Side-chain edits in a nanobody against S-adenosylmethionine tRNA ribosyltransferase

The target was S-adenosylmethionine tRNA ribosyltransferase from Burkholderiales.

Target sequence: MTPGRKPGAQPVADSTIEECLFGLLAQRCEGATVCPSDVARALVADADRWRALMPQVRQVAQRLAQDKRLRVTRKGVPVDATSRGGPIRLGRPDKS

Starting nanobody, numbered sequentially along the chain: EVQLVESGGGVVQPGGSLRLSCAASGFLFRLFYMEWVRQAPGKGPEWVSSISGIIGDTLYADSVKGRFTISRDNSKNTLYLQMNSLRPEDTALYYCARGRQGGSIGSIDSIDYSSQGTLVTVSS

Predicted complex (target, then binder):
Amino acid sequence: MTPGRKPGAQPVADSTIEECLFGLLAQRCEGATVCPSDVARALVADADRWRALMPQVRQVAQRLAQDKRLRVTRKGVPVDATSRGGPIRLGRPDKS
Amino acid sequence: EVQLVESGGGVVQPGGSLRLSCAASGFLFRLFYMEWVRQAPGKGPEWVSSISGIIGDTLYADSVKGRFTISRDNSKNTLYLQMNSLRPEDTALYYCARGRQGGSIGSIDSIDYSSQGTLVTVSS
């Protein structure tokens, strides 16, 4: 039986997703990346609930990328975080 | 260095309560999910409960649901387990564990650091 946990109905703020994302990257070496599911799973325990968070994580990642605060790649190539085409990686922006 | 130091174990009678604490240092505690795991004499490890870092979302094994409450205080880098309505089958070595980033919550295979453990004995 799925553990009865109250109300995964609480929305997760974009700022909370951003804090988690940059916190995960800060714990890793300079060139390391994370995927969107790493962020979602760090925030929410239940599988149905963290999967439901994935579109929001990608939207936050895309806004951060547009602001040049995040690098989003697929197979090493910069892409839109919300684009279709398989797994993406989230990393620190390159130094300018 | 990552350190996890637990306390609060002891001997209680059936129906009693104990509160375990786990003090963490050497890492950004709020960014990691944390788990409690127990190992009864002669048995393998059994996952008990997990809590996510920033928002404190929780998950429990069916065997403890409704009796145990996991919590954390990120300002004190401390993890807690409140154990109520204890039964003899809850007797075990209890230890806290840090979940590996990218790992699955509720999986003992996803733990990268654990404490030494504190013994809880539930006995008449």

All structures and binding changes described here were computed, not measured.

The first variant was I54P+D57T. Binder I54 rested against the target's helical residues E19, C20 and L43. Binder D57 met a target loop, touching V44 and hydrogen bonding to the A45 backbone, and also formed a salt bridge with target R49. Introduced into the starting design, the initial baseline, the pair produced a predicted loss in binding. The nanobody could not be placed reliably, but proline may have distorted its loop, and threonine lacks the charge for a salt bridge.

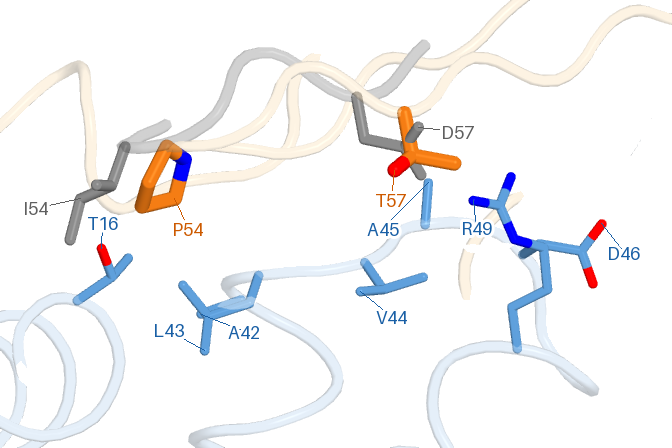
D57T and I54P near target L43, V44, A45 and R49, with old side chains gray, new ones orange and target residues blue. The close-ups each come from a single predicted structure, whose polar contacts are dashed; the discussion ignores those that don't recur across predictions.

R30N+L59E+I105R changed three charges. Binder R30 had formed a salt bridge with target E19, while I105 leaned on target A45 and L59 grazed it. This variant was expected to bind less tightly than the baseline. Its position was uncertain, though losing the bridge or placing charges beside a nonpolar alanine could have contributed.

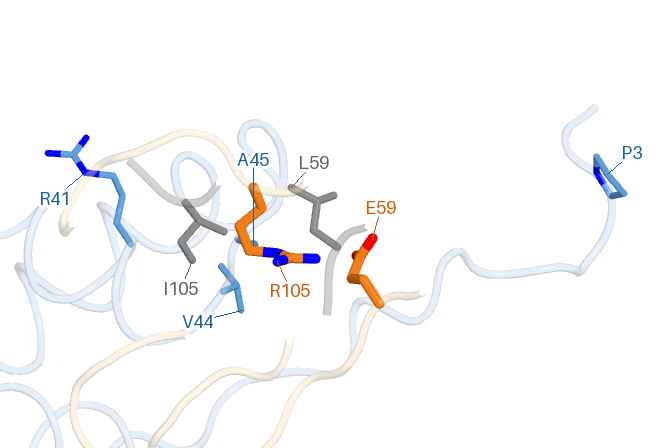
I105R and L59E with target R41, V44 and A45.

In R30G+L31A+D57T, the edits replaced the binder's partners for target E19 and R49, along with L31, which lay against helical G23 and Q27 on the target. Once they were in the sequence, predicted affinity was lower. No dependable complex emerged, perhaps because the substitutes gave up both charge pairing and nonpolar surface.

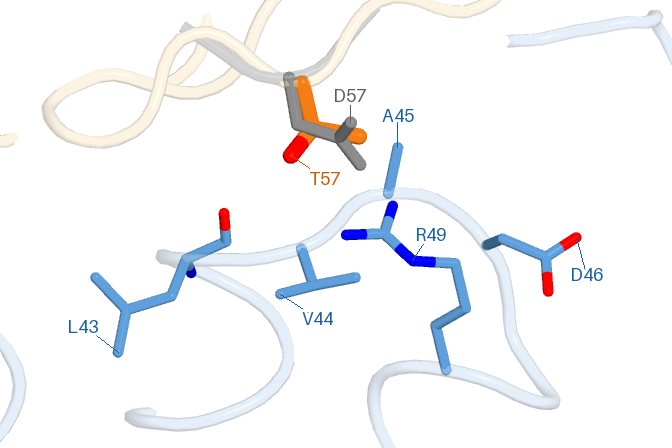
D57T, overlaid on the baseline pose, with target V44, A45 and R49.

Next came L28E+Y33M. Binder L28 had rested on target Q27, and Y33 had no consistent partner. In the model, the pair seemed favorable to binding, and it became the baseline. E28 only brushed Q27, while M33 settled against target A45. That new nonpolar contact may have helped, but neither edit was tested alone.

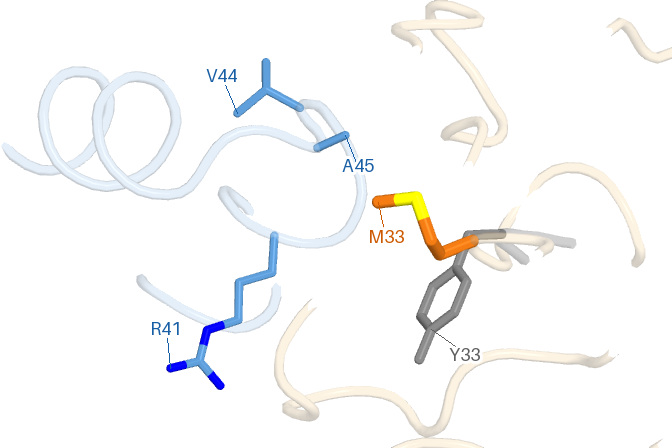
Y33M with target R41, V44 and A45.

D57E+T58I+G102I lengthened the acid facing target R49 and replaced T58, which skimmed target A45, and G102, whose backbone hydrogen bonded to target R41. Added to the baseline, it produced a large loss in predicted binding. The new contacts were unresolved. Glutamate keeps the charge but may have reached too far, and either isoleucine could have crowded its surroundings.

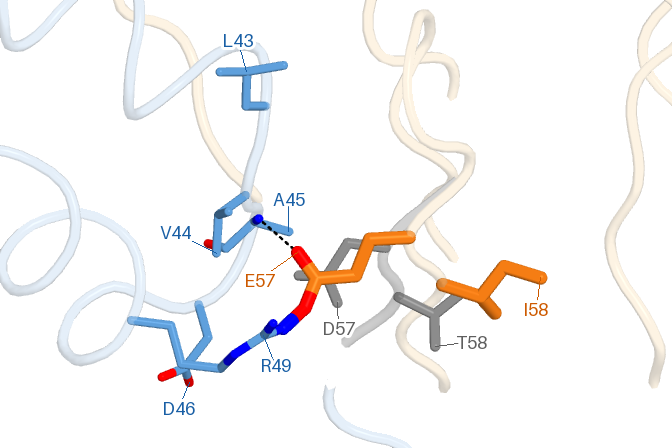
D57E and T58I with target V44, A45, D46 and R49.

I54N+D57W+G102H altered the binder residues at target E19, C20 and L43, at the V44 and A45 loop, and at R41, respectively. The variant was predicted to bind far less tightly than the baseline. It had no trustworthy placement, but a polar group on a packing surface and a bulky ring in place of an acid were both plausible costs.

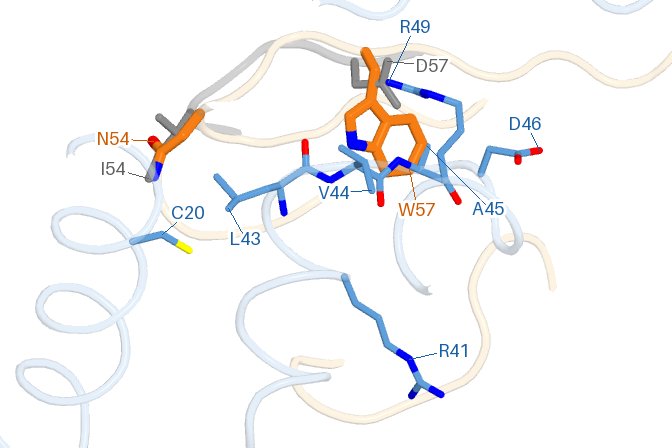
D57W and I54N, overlaid on the baseline pose, with target C20, L43, A45 and R49.

G102H was then tried alone, replacing the glycine whose backbone met target R41. With this edit in place, computed affinity was higher, and it joined the baseline. H102 hydrogen bonded to D38 on a target helix, a side-chain contact that glycine cannot offer and the likely source of the gain. This suggested that the preceding loss came from I54N, D57W or both.

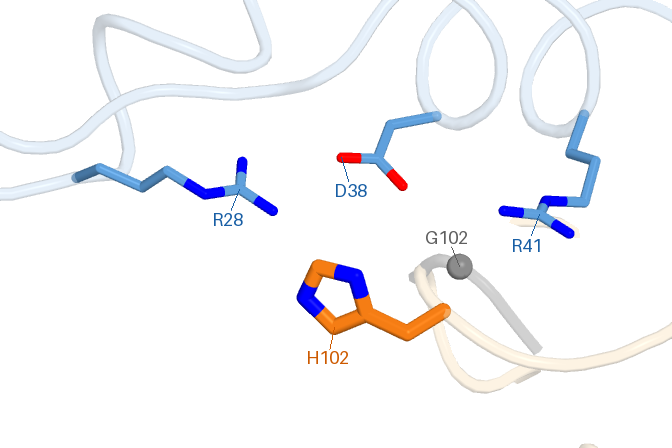
G102H with target R28, D38 and R41.

D57T+Q101F+H102G removed the side chains paired with target R49 and D38 and changed Q101, then in faint contact with target L24, Q27, R28 and D38. The combination appeared strongly unfavorable to modelled binding. No clear binding geometry resulted, and surrendering polar anchors at separate sites probably mattered.

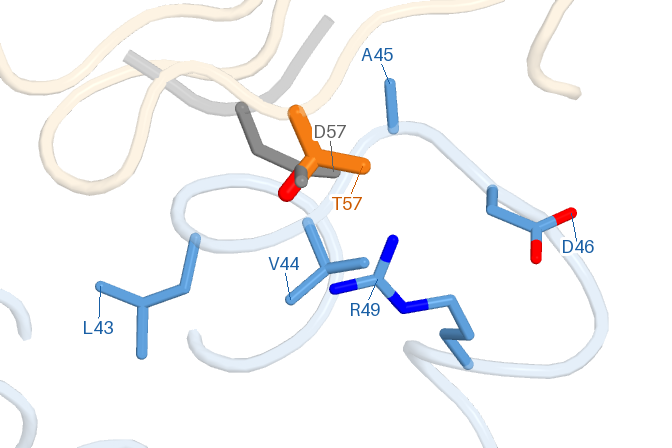
D57T with target V44, A45, D46 and R49.

E28Y+D57F put aromatic rings where the binder had grazed target Q27 and bridged to target R49. Introduced into the baseline, it produced a large predicted loss. The complex was too uncertain to read, but phenylalanine can supply neither the aspartate's charge nor its side-chain hydrogen bonds.

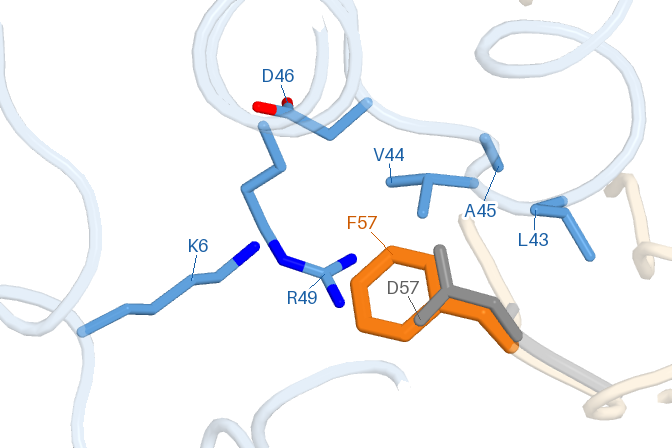
D57F, overlaid on the baseline pose, with target V44, A45 and R49.

M33Y+G103L+I105P restored the original tyrosine alongside two other edits. Binder M33 and I105 had both rested on target A45, and G103 had brushed target R41. This variant was expected to bind more tightly than the baseline, and all three edits were kept. Y33 now hydrogen bonded to the target backbone at R41, V44 and A45 and pressed against R41, A42 and A45. P105 stayed on A45, and L103 still only brushed R41. Elsewhere, binder Q101 and H102 gained hydrogen bonds to target Q27 and R28, respectively, while S52 lost its packing against target L43. Since the same tyrosine had no steady contact at the start, leucine and proline may have reshaped the nearby binder loop so that it could engage.

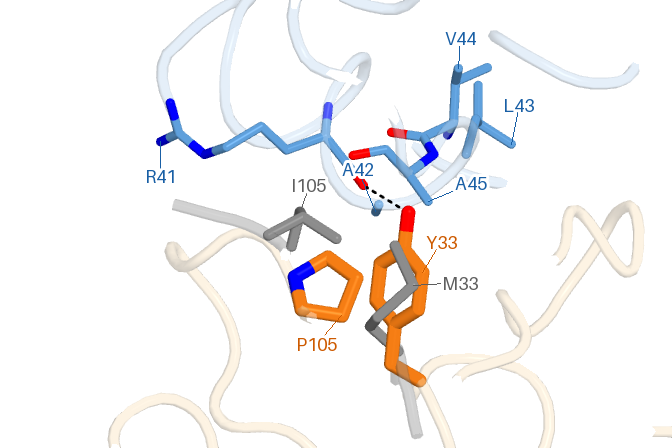
M33Y and I105P with target R41, A42, V44 and A45.

L31I+D57Y changed the leucine lying on target G23 and Q27 and the aspartate paired with target R49. Once both edits were present, predicted affinity was far lower. No reliable arrangement was found. As with the other rings tried at binder position 57, added bulk and lost charge were likely suspects.

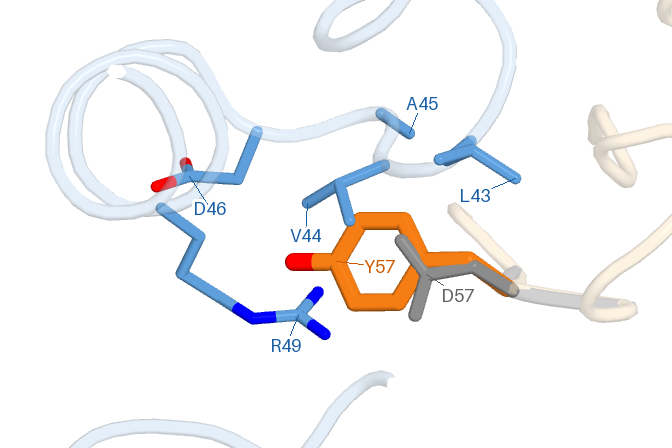
D57Y, overlaid on the baseline pose, with target V44, A45 and R49.

I54H+I55H+Q101S replaced both isoleucines touching target L43 and the glutamine bonded to target Q27. In the model, this set seemed highly unfavorable to binding. Its contacts could not be assigned, though polar histidines probably suited the leucine surface poorly, and serine may have been too short for Q27.

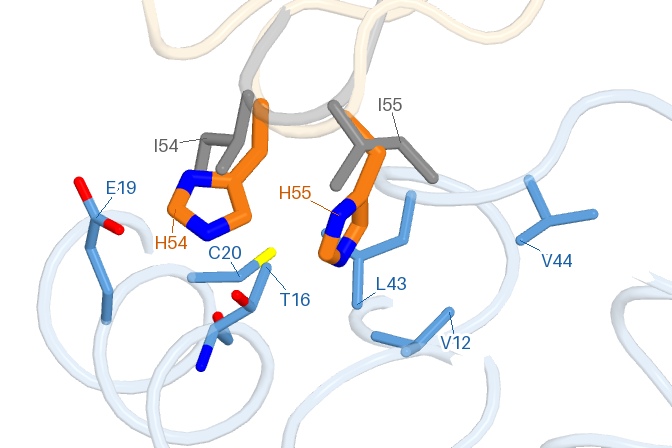
I54H and I55H, overlaid on the baseline pose, with target E19, C20 and L43.

Q101V changed only that glutamine, the hydrogen-bond partner of target Q27. Placed in the baseline, it produced a loss in computed binding. V101 lost the bond and merely skimmed target R28, suggesting that this site rewards a longer, polar side chain.

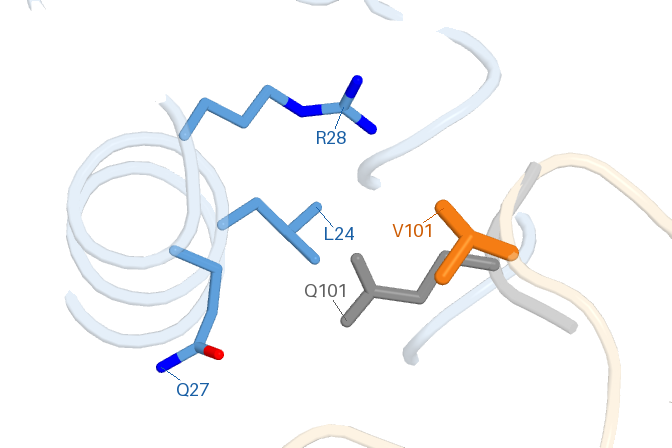
Q101V with target L24, Q27 and R28.

Y33N+S104L replaced the tyrosine bonded to the target backbone at R41, V44 and A45, and a serine hydrogen bonded to target W50. The variant was predicted to bind much less tightly than the baseline. N33 scarcely reached target R41 and A42, and binder L59 lost its contact with target A45. L104 lay against R41 and W50, which apparently could not make up for the missing ring and hydrogen bonds.

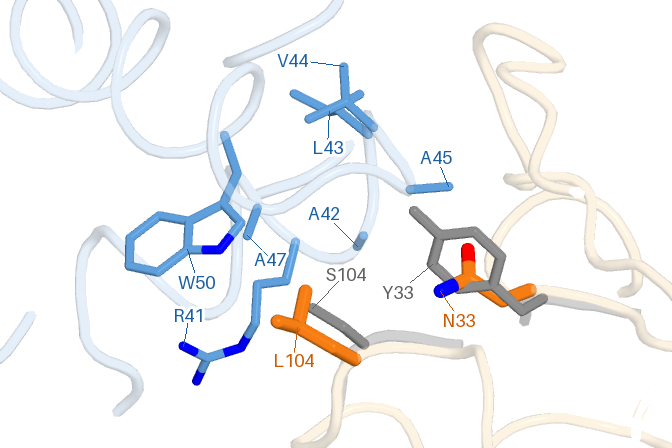
Y33N and S104L with target R41, A42, A45 and W50.

E28R+R30S+L103P altered the binder's light contacts with target Q27 and R41 and its salt bridge to target E19. With these edits in the sequence, modelled affinity was much lower. R28 of the binder only grazed the target helix, while S30 and P103 had no steady partners. Binder Q101 and H102 also lost their bonds to target Q27 and R28. The missing bridge and a loop bent by proline were both possible causes.

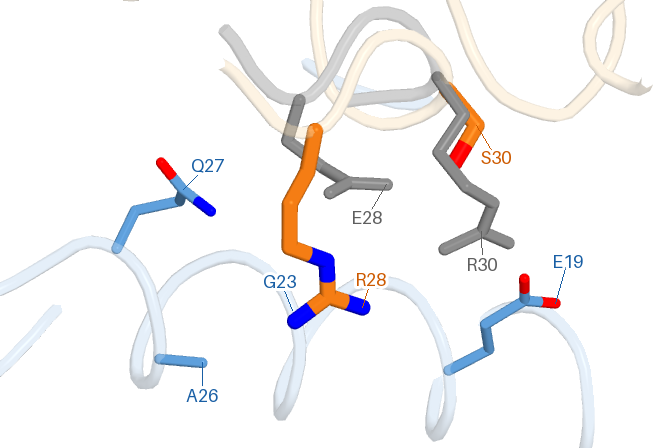
E28R and R30S with target E19, G23, A26 and Q27.

In S52D+H102A, the outgoing serine had hydrogen bonded to the backbone of target L43, and the histidine to target R28, D38 and R41. The pair appeared very unfavorable to predicted binding. Its placement was unresolved, but alanine cannot make side-chain hydrogen bonds, and a charged aspartate cannot donate one as serine does.

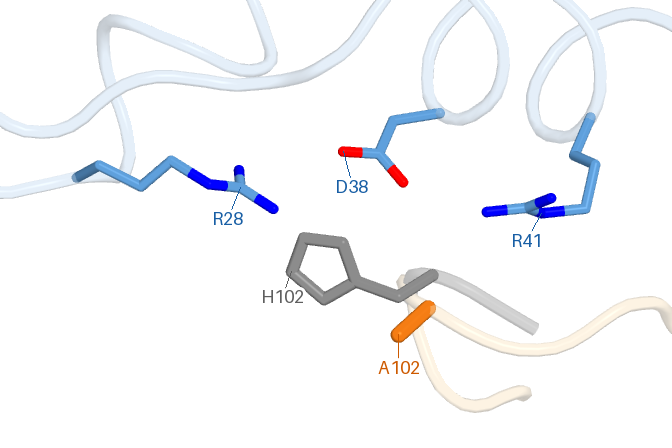
H102A, overlaid on the baseline pose, with target R28, D38 and R41.

F32Y+H102R changed a phenylalanine resting on target Q27 and the same histidine. Introduced into the baseline, it produced a predicted gain and was kept. Y32 retained the packing and added a hydrogen bond to Q27. R102 formed a salt bridge with target D38, bonded to the backbone of target T33 and kept the backbone link to R41, while binder Q101 gained a bond to target R28. Together, these presumably outweighed the arginine's proximity to the positive charges of target R28 and R89.

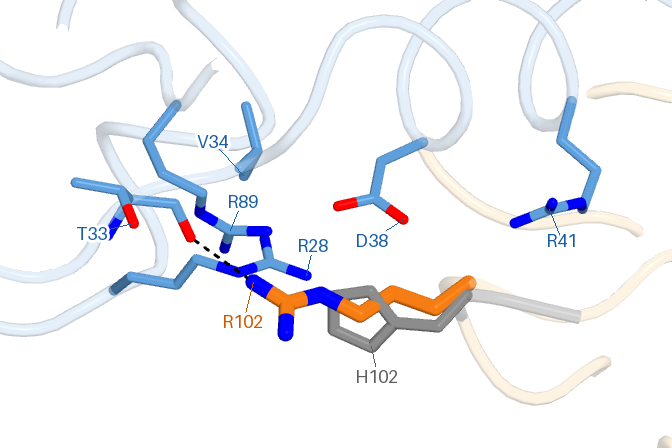
H102R with target R28, T33, D38, R41 and R89.

That variant was the best overall, with far better predicted binding than the start, from which it differed by L28E+F32Y+G102R+G103L+I105P. Its interface was modelled with confidence.

Final sequence: EVQLVESGGGVVQPGGSLRLSCAASGFEFRLYYMEWVRQAPGKGPEWVSSISGIIGDTLYADSVKGRFTISRDNSKNTLYLQMNSLRPEDTALYYCARGRQRLSPGSIDSIDYSSQGTLVTVSS

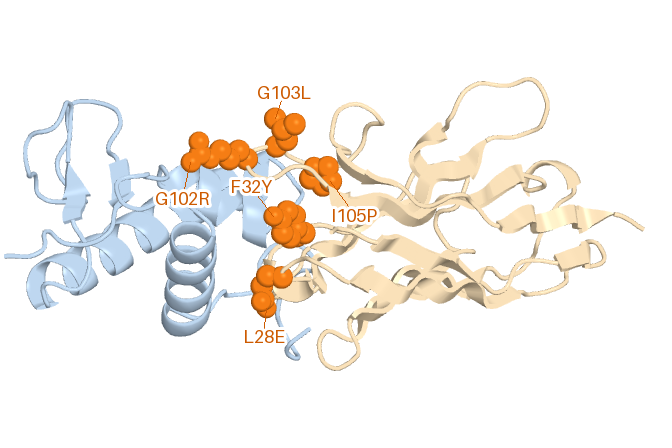
The final complex, with the target pale blue, the binder pale orange and side chains that differ from the start as orange spheres.

The predictions favored a binder that held the target's R41 to A45 stretch through both packing and backbone hydrogen bonds. Binder Y33, S52 and D57 supplied the bonds, while nonpolar I54 and I55 covered target L43, and L59 and P105 met target A45. Complementary charges surrounded this patch: binder R30 with target E19, D57 with target R49, and R102 with target D38. At target Q27, the preferred arrangement combined packing from L31 with hydrogen bonds from Y32 and Q101.

The clearest evidence, from single edits, favored histidine over glycine at binder position 102 and glutamine over valine at 101, pointing to polar side chains with reach at both. The predictions also argued against replacing D57, even with glutamate, giving up the isoleucines at 54 and 55, or putting small residues at 30 and 33, although those edits always came with others and their separate costs remained unknown.